# Designing an antibody Fv against a phage tail assembly protein

The target was a phage tail assembly protein from Bacillota: MPDADTTEVKHEVQIINPNNILHLSKPLRNGNEELIFDWDKITGYNLIACERAAKKKDPSIMVPSLSQSYQAMVAGLAANVRYDDICGMGARDFSAACLMAQNFLLGNAET

The starting antibody, with each chain numbered sequentially: VH: QVQLVQSGAEVKKPGASVKVSCKASGYTFTDLVIHWVRQAPGQGLEWIGKILTDNGYTHFNQKFEDRATLTVDRSTSTVYMELSSLRSEDTAVYYCAKSYGSGFDYWGQGTTVTVSS VL: DIQMTQSPSSLSASVGDRVTITCRTSGNTIGRIAWYQQKPGKAPKLLIYNANSLADAVPSRFSGSGSGTDYTLTISSLQPEDFATYYCQHKLNNGVTFGGGTKVEIK

Co-folded model of the target and the binder:
């Protein structure tokens, strides 16, 4: 069963790319109702720094790109939101943000 | 279902203040983001500001920052909008509205504020 | 701040016509667009949110489309109850802007 037209229409009338914005079911404390991810600003140095920070908090992390801690740090950096504020979101919003970071990392990650 | 019920019409003189209430029912009040929008006679819609009912965070349209105040009373599930230093161009219908996605899914019935000398 | 230019400002149409209203923005709104119908003396009614999502209890003849800076509301077959003023609106976090409105009148 096709789930509506999954092909993006490039005729200037396009579906918004879901990888760049997450609407929050509960706003952040600062009033933001959406997270806006600028994945293009993320550098390899950023990822290495996030890996160090995540491993400092949980030394048992073996594969950072599969860790929600790491994913939340990358999501926070991309959205200019503190890690603690990402972690304080409702569970569905948190999981969605982590998944979006994971999707970014899979297209961008070094194995 | 969310229902937003606003206080009644107001007639004010220039220089006075007005305080409009918006009582929410039918939803968890602390999860709401309430916005205020006004519409002058024969004119379009103009955003005033918003308040988060959980922690009282506010943000305003720059045009209203110096004159608008938004507050929340969680015990009565009510949000208040106060506009000071009223002028004749503040004559409008004032709406409270609940945020939903990119828009507002529930609106109050509107409160007419008339500013005349 | 995002500027919203809605066009046309008014139009005349007959029952059964296809009506298209456009909203152009001064910057990329990433699909954070909503459309409203407003009848005299009433609060606006949400038709479309997130650019192309139909609000509850809104007839399927209404649809939204667009991306970036160009968005449209389409009424596929105008009905007598659709004569009203329509507004586009942008909302992202702390930025909220409305278009100037389009009055749809009976021809």
């Amino acid at each position: 069963m096709p789930d509506a037209d999954t092909t993006e229409v490039k005729h200037e009338v396009q579906i918004i790319n879901p990888n760049n914005i997450l609407h929050l079911s509960k706003p952040l404390r600062n009033g933001n109702e959406e997270l806006i991810f600028d994945w293009d600003k993320i550098t390899g140095y950023n990822l290495i720094a996030c890996e160090r920070a995540a491993k400092k908090k949980d030394p048992s992390i073996m594969v950072p790109s599969l860790s929600q801690s790491y994913q939340a740090m990358v999501a926070g950096l991309a959205a200019n939101v503190r890690y603690d504020d990402i972690c304080g979101m409702g569970a569905r919003d948190f999981s969605a943000a982590c998944l979006m970071a994971q999707n970014f990392l899979l297209g961008n990650a070094e194995t | 279902q969310v229902q937003l019920v606003q206080s009644g019409a107001e007639v004010k003189k220039p220089g006075a203040s007005v305080k409009v209430s918006c009582k929410a029912s039918g939803y968890t009040f602390t999860d709401l983001v309430i916005h205020w929008v006004r519409q002058a006679p024969g004119q379009g819609l103009e955003w005033i500001g918003k308040i988060l009912t959980d922690n009282g965070y506010t943000h305003f349209n720059q045009k209203f920052e110096d004159r608008a105040t938004l507050t929340v009373d969680r015990s009565t599930s009510t949000v208040y909008m106060e506009l000071s230093s009223l002028r004749s161009e503040d004559t409008a219908v004032y709406y409270c509205a609940k945020s939903y996605g990119s828009g507002f899914d529930y609106w109050g019935q509107g409160t007419t504020v008339t500013v005349s000398s | 701040d995002i500027q919203m230019t809605q066009s046309p400002s008014s139009l005349s149409a007959s029952v059964g016509d296809r009506v298209t209203i456009t909203c152009r923005t001064s910057g990329n709104t990433i699909g954070r667009i909503a459309w409203y119908q407003q009848k005299p003396g009433k609060a606006p009614k949400l038709l479309i949110y997130n650019a192309n999502s139909l609000a509850d209890a809104v007839p399927s003849r209404f649809s939204g489309s667009g991306s970036g800076t160009d968005y449209t509301l389409t009424i596929s077959s105008l009905q007598p109850e659709d004569f009203a003023t329509y507004y586009c609106q942008h909302k992202l976090n702390n930025g909220v802007t409305f278009g100037g409105g389009t009055k749809v009148e009976i021809k």

All structures and binding outcomes described here were computational predictions, not measurements.

## Step 1

Heavy-chain D31G, V33L and D105T were introduced together. V33 had rested against target P27 and E33, D31 had grazed target K26, and D105 had made no lasting contact.

Predicted binding was essentially unchanged, so the starting design remained the reference, the best design so far. Heavy-chain L33 met target G31 and E33, and heavy-chain L52 traded target G31 for R29. Target E33 lost its hydrogen bond to heavy-chain H35 and its salt bridge to heavy-chain K50. The new packing may have offset these losses.

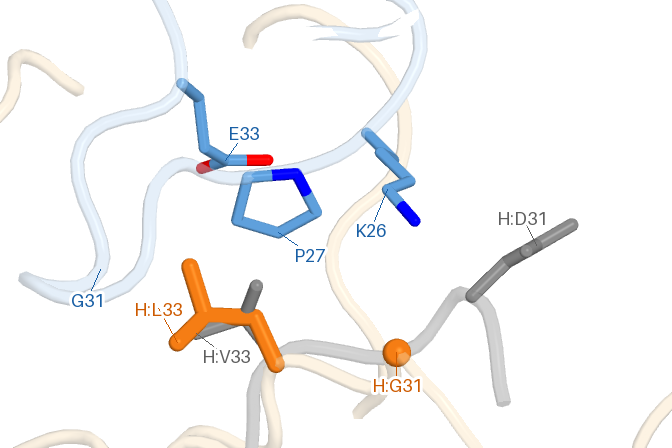
Heavy-chain V33L and D31G near target K26, P27, G31 and E33, with old side chains gray, new ones orange and target residues blue. Dashes in these pictures mark polar contacts in a single prediction; the text counts only contacts that most of the models share.

## Step 2

Heavy-chain L52F and S99F came with light-chain L92I. L52 had lain against target P27 and G31, S99 had hydrogen-bonded to target E33, and L92 had touched target E34 and I36.

The variant scored far below the reference, and its binding position was uncertain. Phenylalanine lacks the hydroxyl that serine offered target E33, and either new ring may have crowded the interface.

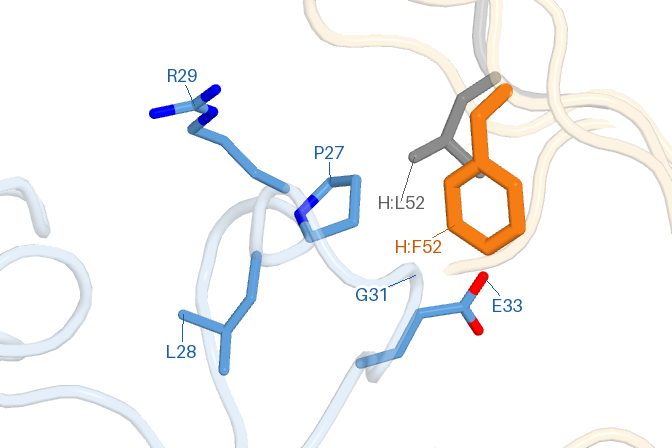
Heavy-chain L52F beside target P27, R29, G31 and E33.

## Step 3

The substitutions were heavy-chain V33R and K50L and light-chain N94D. V33 had contacted target P27 and E33. K50 had hydrogen-bonded to the target G31 backbone and paired with target E33, while N94 had brushed target N30, G31 and N32.

Predicted binding was much weaker, and no reliable complex emerged. Leucine could not supply lysine's polar bonds, and arginine may have been too long for the valine's space.

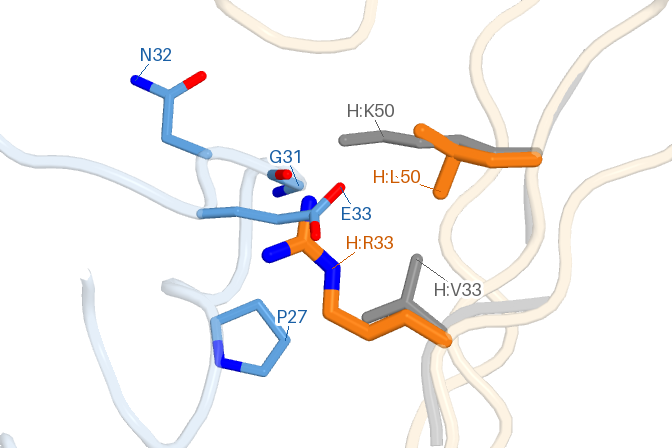
Heavy-chain V33R and K50L overlaid on the reference pose, with target P27, G31, N32 and E33.

## Step 4

Heavy-chain L52F was combined with light-chain G31E and L92Y. L52 had packed against target P27 and G31, and L92 against target E34 and I36, while the light-chain glycine had just reached target I16.

This design was predicted to bind far worse and could not be placed with confidence. Aromatic rings may have fitted poorly where the leucines had sat, although the added charge could also have mattered.

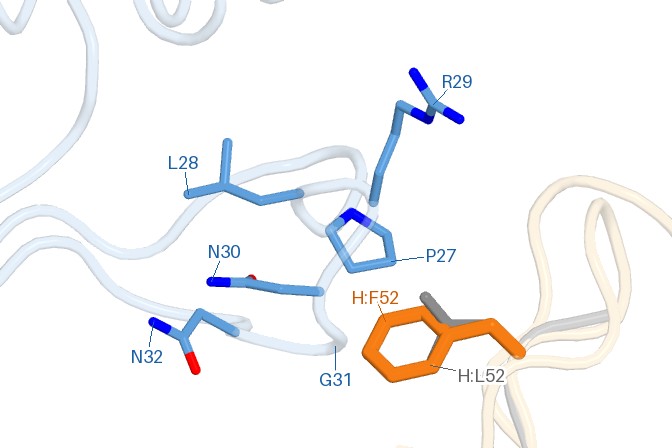
Heavy-chain L52F overlaid on the reference pose, with target P27 through N32.

## Step 5

This step made heavy-chain L52I and S99D and light-chain R32Y. L52 had touched target P27 and G31, and S99 had bonded to target E33. R32 had leaned on target I21 and formed a salt bridge with target E34.

The combination was expected to reduce affinity, and its contacts were unresolved. Charge was a plausible cause, since an acid arrived beside target E33 while target E34 lost a positive partner.

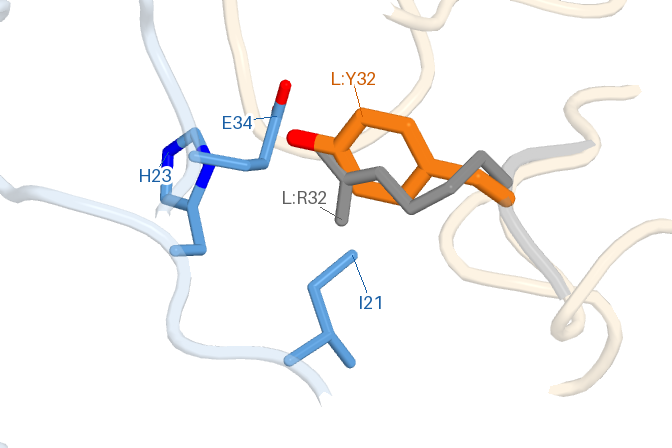
Light-chain R32Y overlaid on the reference pose, with target I21, H23 and E34.

## Step 6

Light-chain G31Y was tested alone, replacing a glycine that had skimmed target I16.

It scored about level with the reference and was not kept. The tyrosine found no steady partner, suggesting room for a ring but little for it to grip.

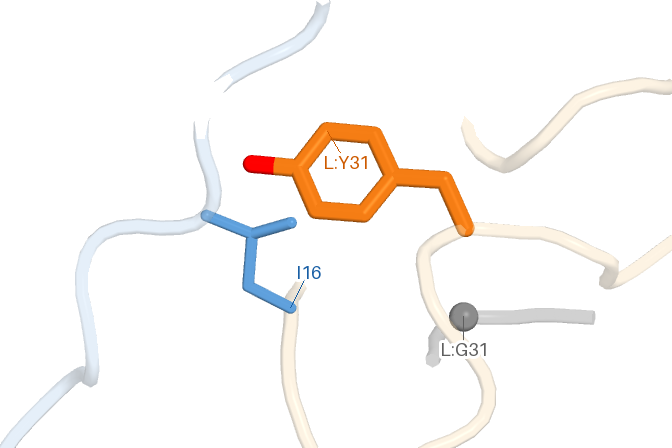
Light-chain G31Y with target I16.

## Step 7

Heavy-chain N55G accompanied light-chain G31S and L92G. N55 had hydrogen-bonded to the target R29 backbone, light-chain G31 had grazed target I16, and L92 had covered target E34 and I36.

Predicted binding was weaker, with no dependable pose. The new glycines removed two contacting side chains and may also have loosened their loops.

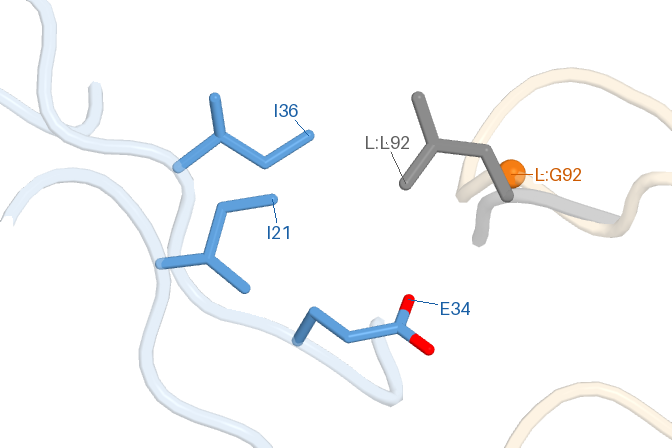
Light-chain L92G near target I21, E34 and I36.

## Step 8

Heavy-chain G101S was joined by light-chain N93Y and N94H. N93 had touched target N32 and hydrogen-bonded to the backbone of target E33 and E34. G101 had brushed target H23 and E34, and N94 target N30 through N32.

The variant scored below the reference and had no well-defined placement. Tyrosine probably could not reproduce the short asparagine's backbone bonds, though that substitution was not isolated.

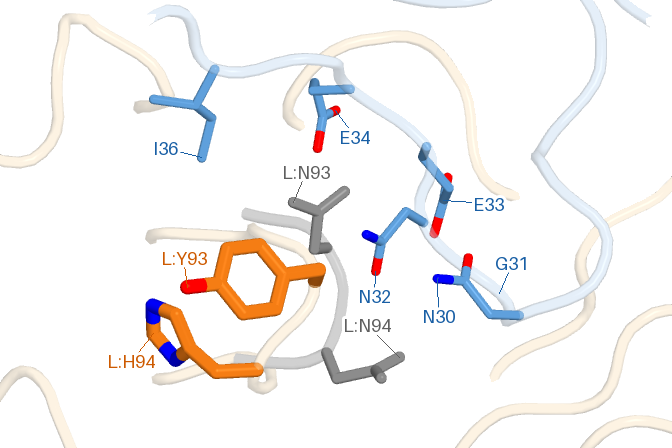
Light-chain N93Y and N94H overlaid on the reference pose, with target N30 through E34 and I36.

## Step 9

Next came heavy-chain K50Q and Y57H with light-chain N94D. K50 had engaged target G31 and E33. Y57 had lain along target N30 and G31, bonding to the N30 backbone, and N94 had skirted the same loop.

A large loss of affinity was predicted, and the pose was unreliable. Replacing lysine while adding aspartate, as in step 3, may have left the surface too negative for target E33.

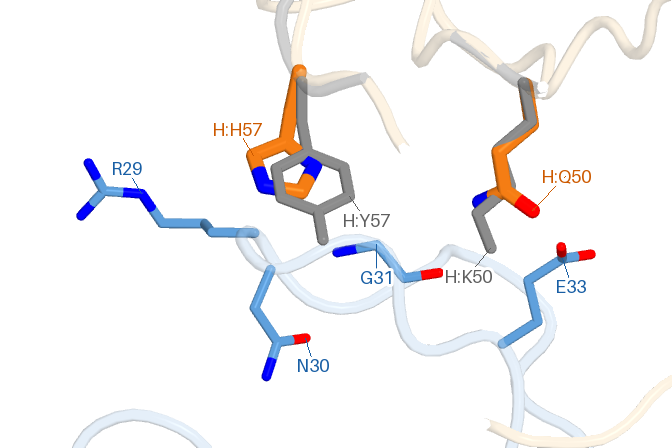
Heavy-chain Y57H and K50Q overlaid on the reference pose, with target R29, N30, G31 and E33.

## Step 10

Heavy-chain L52F was tried with light-chain N52S and K91R. L52 had contacted target P27 and G31, N52 had just reached target I15, and K91 had formed a salt bridge with target E33.

The design scored far below the reference, leaving no trustworthy contacts. Arginine kept the charge but changed its geometry. Every variant with heavy-chain F52 had fared badly, which cast suspicion on the ring without proving it responsible.

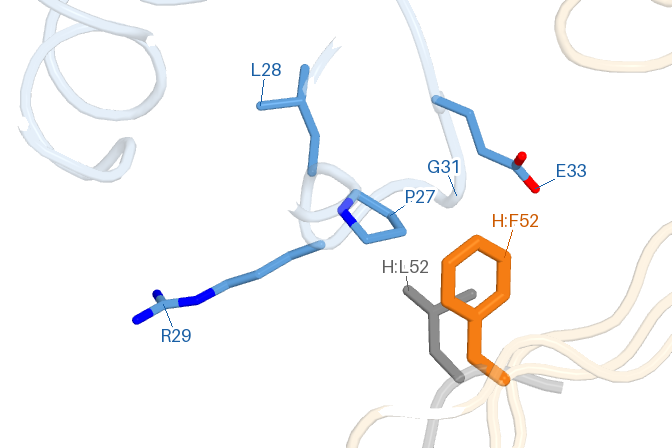
Heavy-chain L52F with target P27, L28, R29, G31 and E33.

## Step 11

Heavy-chain G101F changed a single CDR-H3 residue, which had only grazed target H23 and E34.

The modelled interface improved, and this variant became the reference. In a shifted pose, F101 packed against target I16 and H23. The ring apparently covered surface that glycine had left open, outweighing a lost hydrogen bond between heavy-chain H35 and target E33.

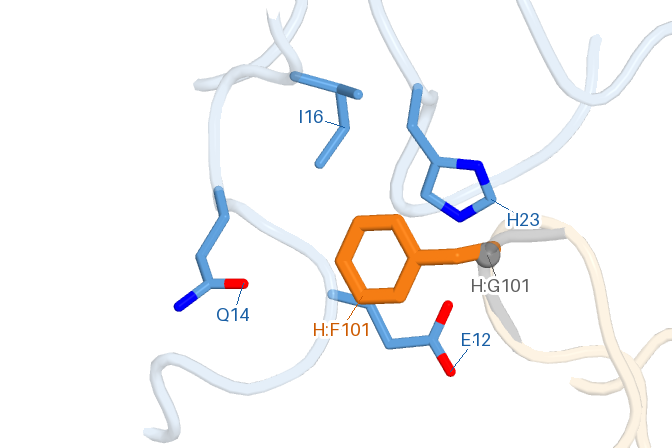
Heavy-chain G101F near target I16 and H23, with the old binder overlaid on the new pose.

## Step 12

Heavy-chain L32Y was added with light-chain I30Y and G95L. Only I30 had made steady contact, against target I21.

The variant was predicted to bind better, and all three substitutions were carried forward. As the pose moved, light-chain Y30 spanned target N20 and I21, light-chain L92 reached target I21, and heavy-chain L52 reached target R29. Heavy-chain K50 lost its salt bridge to target E33, heavy-chain Y57 its bond to target N30, and heavy-chain D54 its packing against target K26. Broader packing around target I21 may have compensated, although the other two substitutions, still without steady contacts, could have acted indirectly.

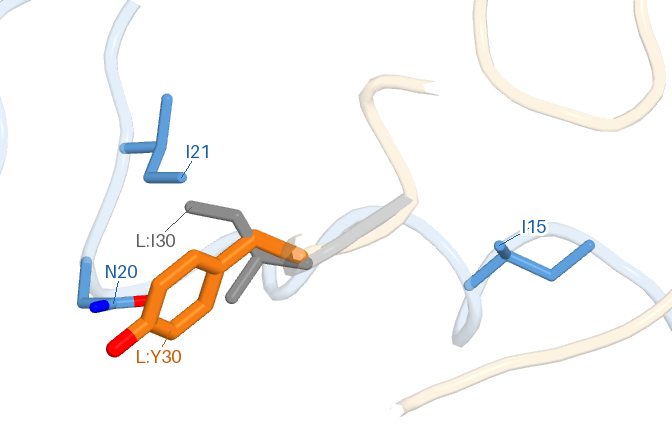
Light-chain I30Y near target I15, N20 and I21, with the old binder overlaid on the new pose.

## Step 13

Heavy-chain V33S, K50A and N55H were made together. V33 had touched target P27 and E33, while K50 and N55 had bonded to the backbone of target G31 and R29, respectively.

Predicted binding was far weaker, and the complex was poorly defined. Shortening two side chains and reshaping a third probably undid the hold on this target loop.

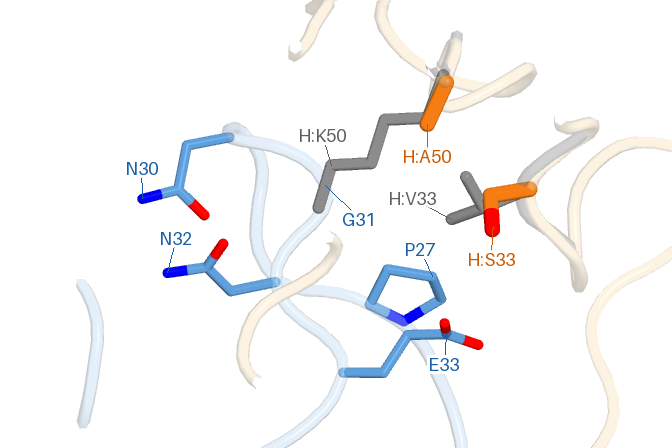
Heavy-chain V33S and K50A overlaid on the reference pose, with target P27, G31 and E33.

## Step 14

Heavy-chain S99T was combined with light-chain R32V and L92I. S99 had bonded to target E33, and L92 had packed against target I21, E34 and I36. R32 by now only brushed target I21, H23 and E34.

The modelled interface deteriorated sharply. T99 kept its bond and V32 met target I21, but I92 retained only target I36. In the shifted pose, light-chain N93 lost bonds to the target E33 and E34 backbone, as did heavy-chain N55 to target R29. These losses seemingly outweighed the restored bonds of heavy-chain H35, K50 and Y57.

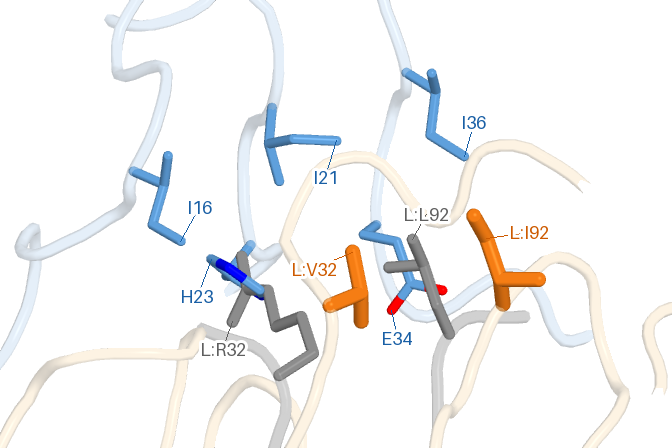
Light-chain R32V and L92I with target I21, H23, E34 and I36.

## Step 15

Light-chain Y30F removed the hydroxyl from a ring that had contacted target N20 and I21.

Predicted binding was about the same, so the reference kept tyrosine. The pose shifted, and F30 held only target I21, suggesting that the hydroxyl and the target N20 contact contributed little.

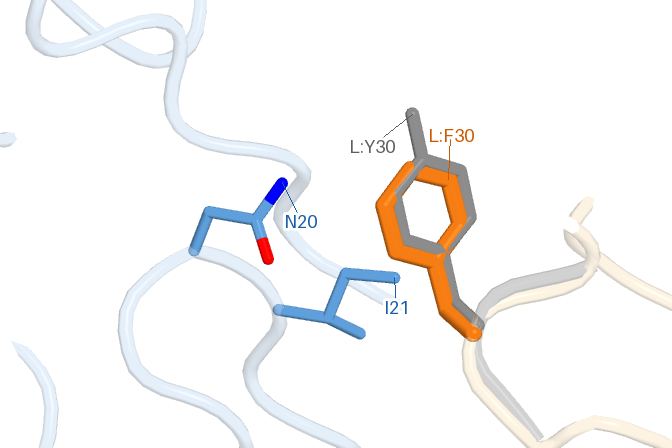
Light-chain Y30F near target N20 and I21, with the old binder overlaid on the new pose.

## Step 16

Heavy-chain D31G came with light-chain T29V and L54F. In this reference, D31 had formed a salt bridge with target K26, while neither light-chain residue had a steady contact.

The set was expected to enhance affinity and became the reference. The new glycine merely grazed target P27, but the pose moved and heavy-chain K50 gained a hydrogen bond to target N32. Repositioning may explain the gain, though no single substitution could be credited; D31G had also belonged to the neutral set in step 1.

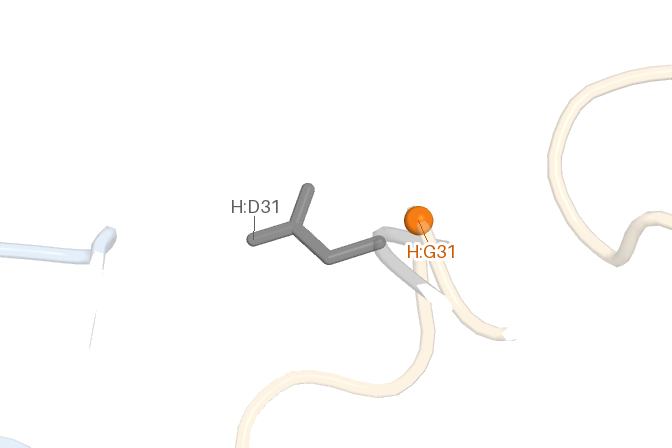
Heavy-chain D31G, with the old binder overlaid on the new pose and no target residue close enough to draw.

## Step 17

The substitutions were heavy-chain Y27M, Y57D and F101Y. Y57 had rested on target N30 and F101 on target H23, while Y27 had no lasting contact.

This variant was predicted to bind worse. D57 still touched target N30, and Y101 contacted target I15 and H23, but the pose shifted and heavy-chain K50 lost its bond to target N32. That loss may have mattered, as the substituted residues' own contacts offered little explanation.

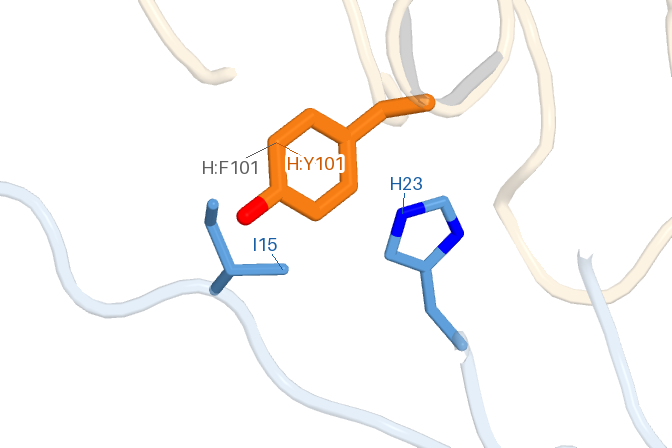
Heavy-chain F101Y near target I15 and H23, with the old binder overlaid on the new pose.

## Step 18

Heavy-chain G31A and N55Y accompanied light-chain N50S. N55 had bonded to the target R29 backbone, while the glycine had grazed target P27 and N50 had brushed target I16.

The variant scored far below the reference. Y55 lay against target R29 without the hydrogen bond, A31 still grazed target P27, and S50 had no steady contact. In the shifted pose, heavy-chain K50 also lost its bond to target N32. Added packing apparently could not replace these polar contacts.

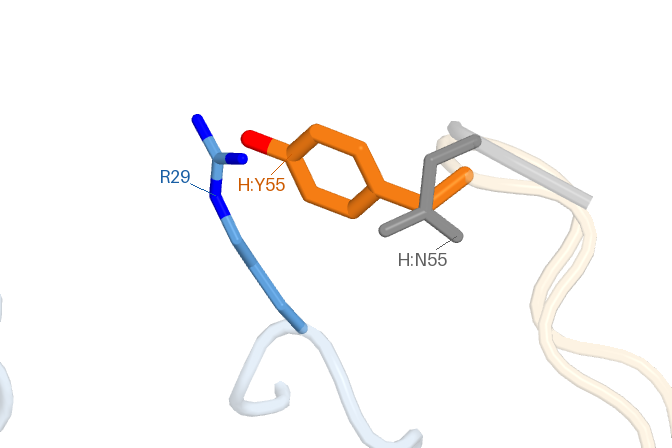
Heavy-chain N55Y beside target R29.

## The resulting design

The best design came from step 16 and was predicted to bind far better than the start. It carried heavy-chain D31G, L32Y and G101F and light-chain T29V, I30Y, L54F and G95L.

Its sequence was: VH: QVQLVQSGAEVKKPGASVKVSCKASGYTFTGYVIHWVRQAPGQGLEWIGKILTDNGYTHFNQKFEDRATLTVDRSTSTVYMELSSLRSEDTAVYYCAKSYFSGFDYWGQGTTVTVSS VL: DIQMTQSPSSLSASVGDRVTITCRTSGNVYGRIAWYQQKPGKAPKLLIYNANSFADAVPSRFSGSGSGTDYTLTISSLQPEDFATYYCQHKLNNLVTFGGGTKVEIK

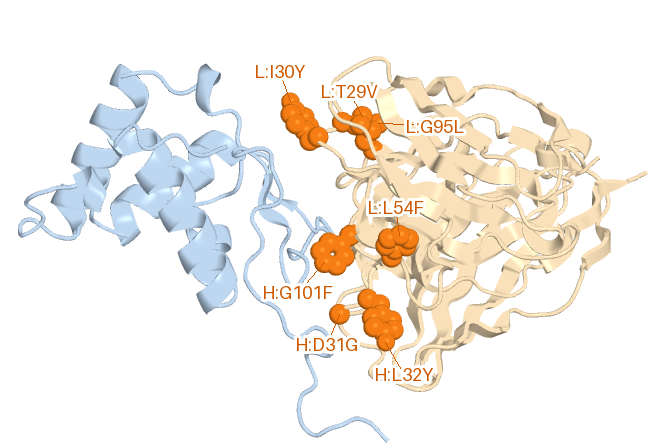
The final complex, with the target pale blue, the binder pale orange and side chains that differ from the start as orange spheres.

## What this target wants from a binder

Along target P27 through E34, the predictions favored well-placed polar groups. Heavy-chain N55 and K50 and light-chain N93 bonded to the target backbone, while the hydroxyl of heavy-chain S99 and the charge of light-chain K91 met target E33. Aliphatic side chains at heavy-chain V33 and L52 and light-chain L92 packed around them, with heavy-chain Y57 against target N30.

The predictions also favored aromatic packing nearby. Heavy-chain F101 against target H23 had the clearest support, and tyrosine or phenylalanine served about equally at light-chain position 30 against target I21.

They disfavored sets that replaced the backbone-bonding residues, altered heavy-chain L52 or light-chain L92, or put an acid or a ring at heavy-chain position 99, although none of these changes was tested alone. Some salt bridges were lost as the modelled interface improved, so backbone hydrogen bonds and close packing appeared more worth preserving than every charge pair.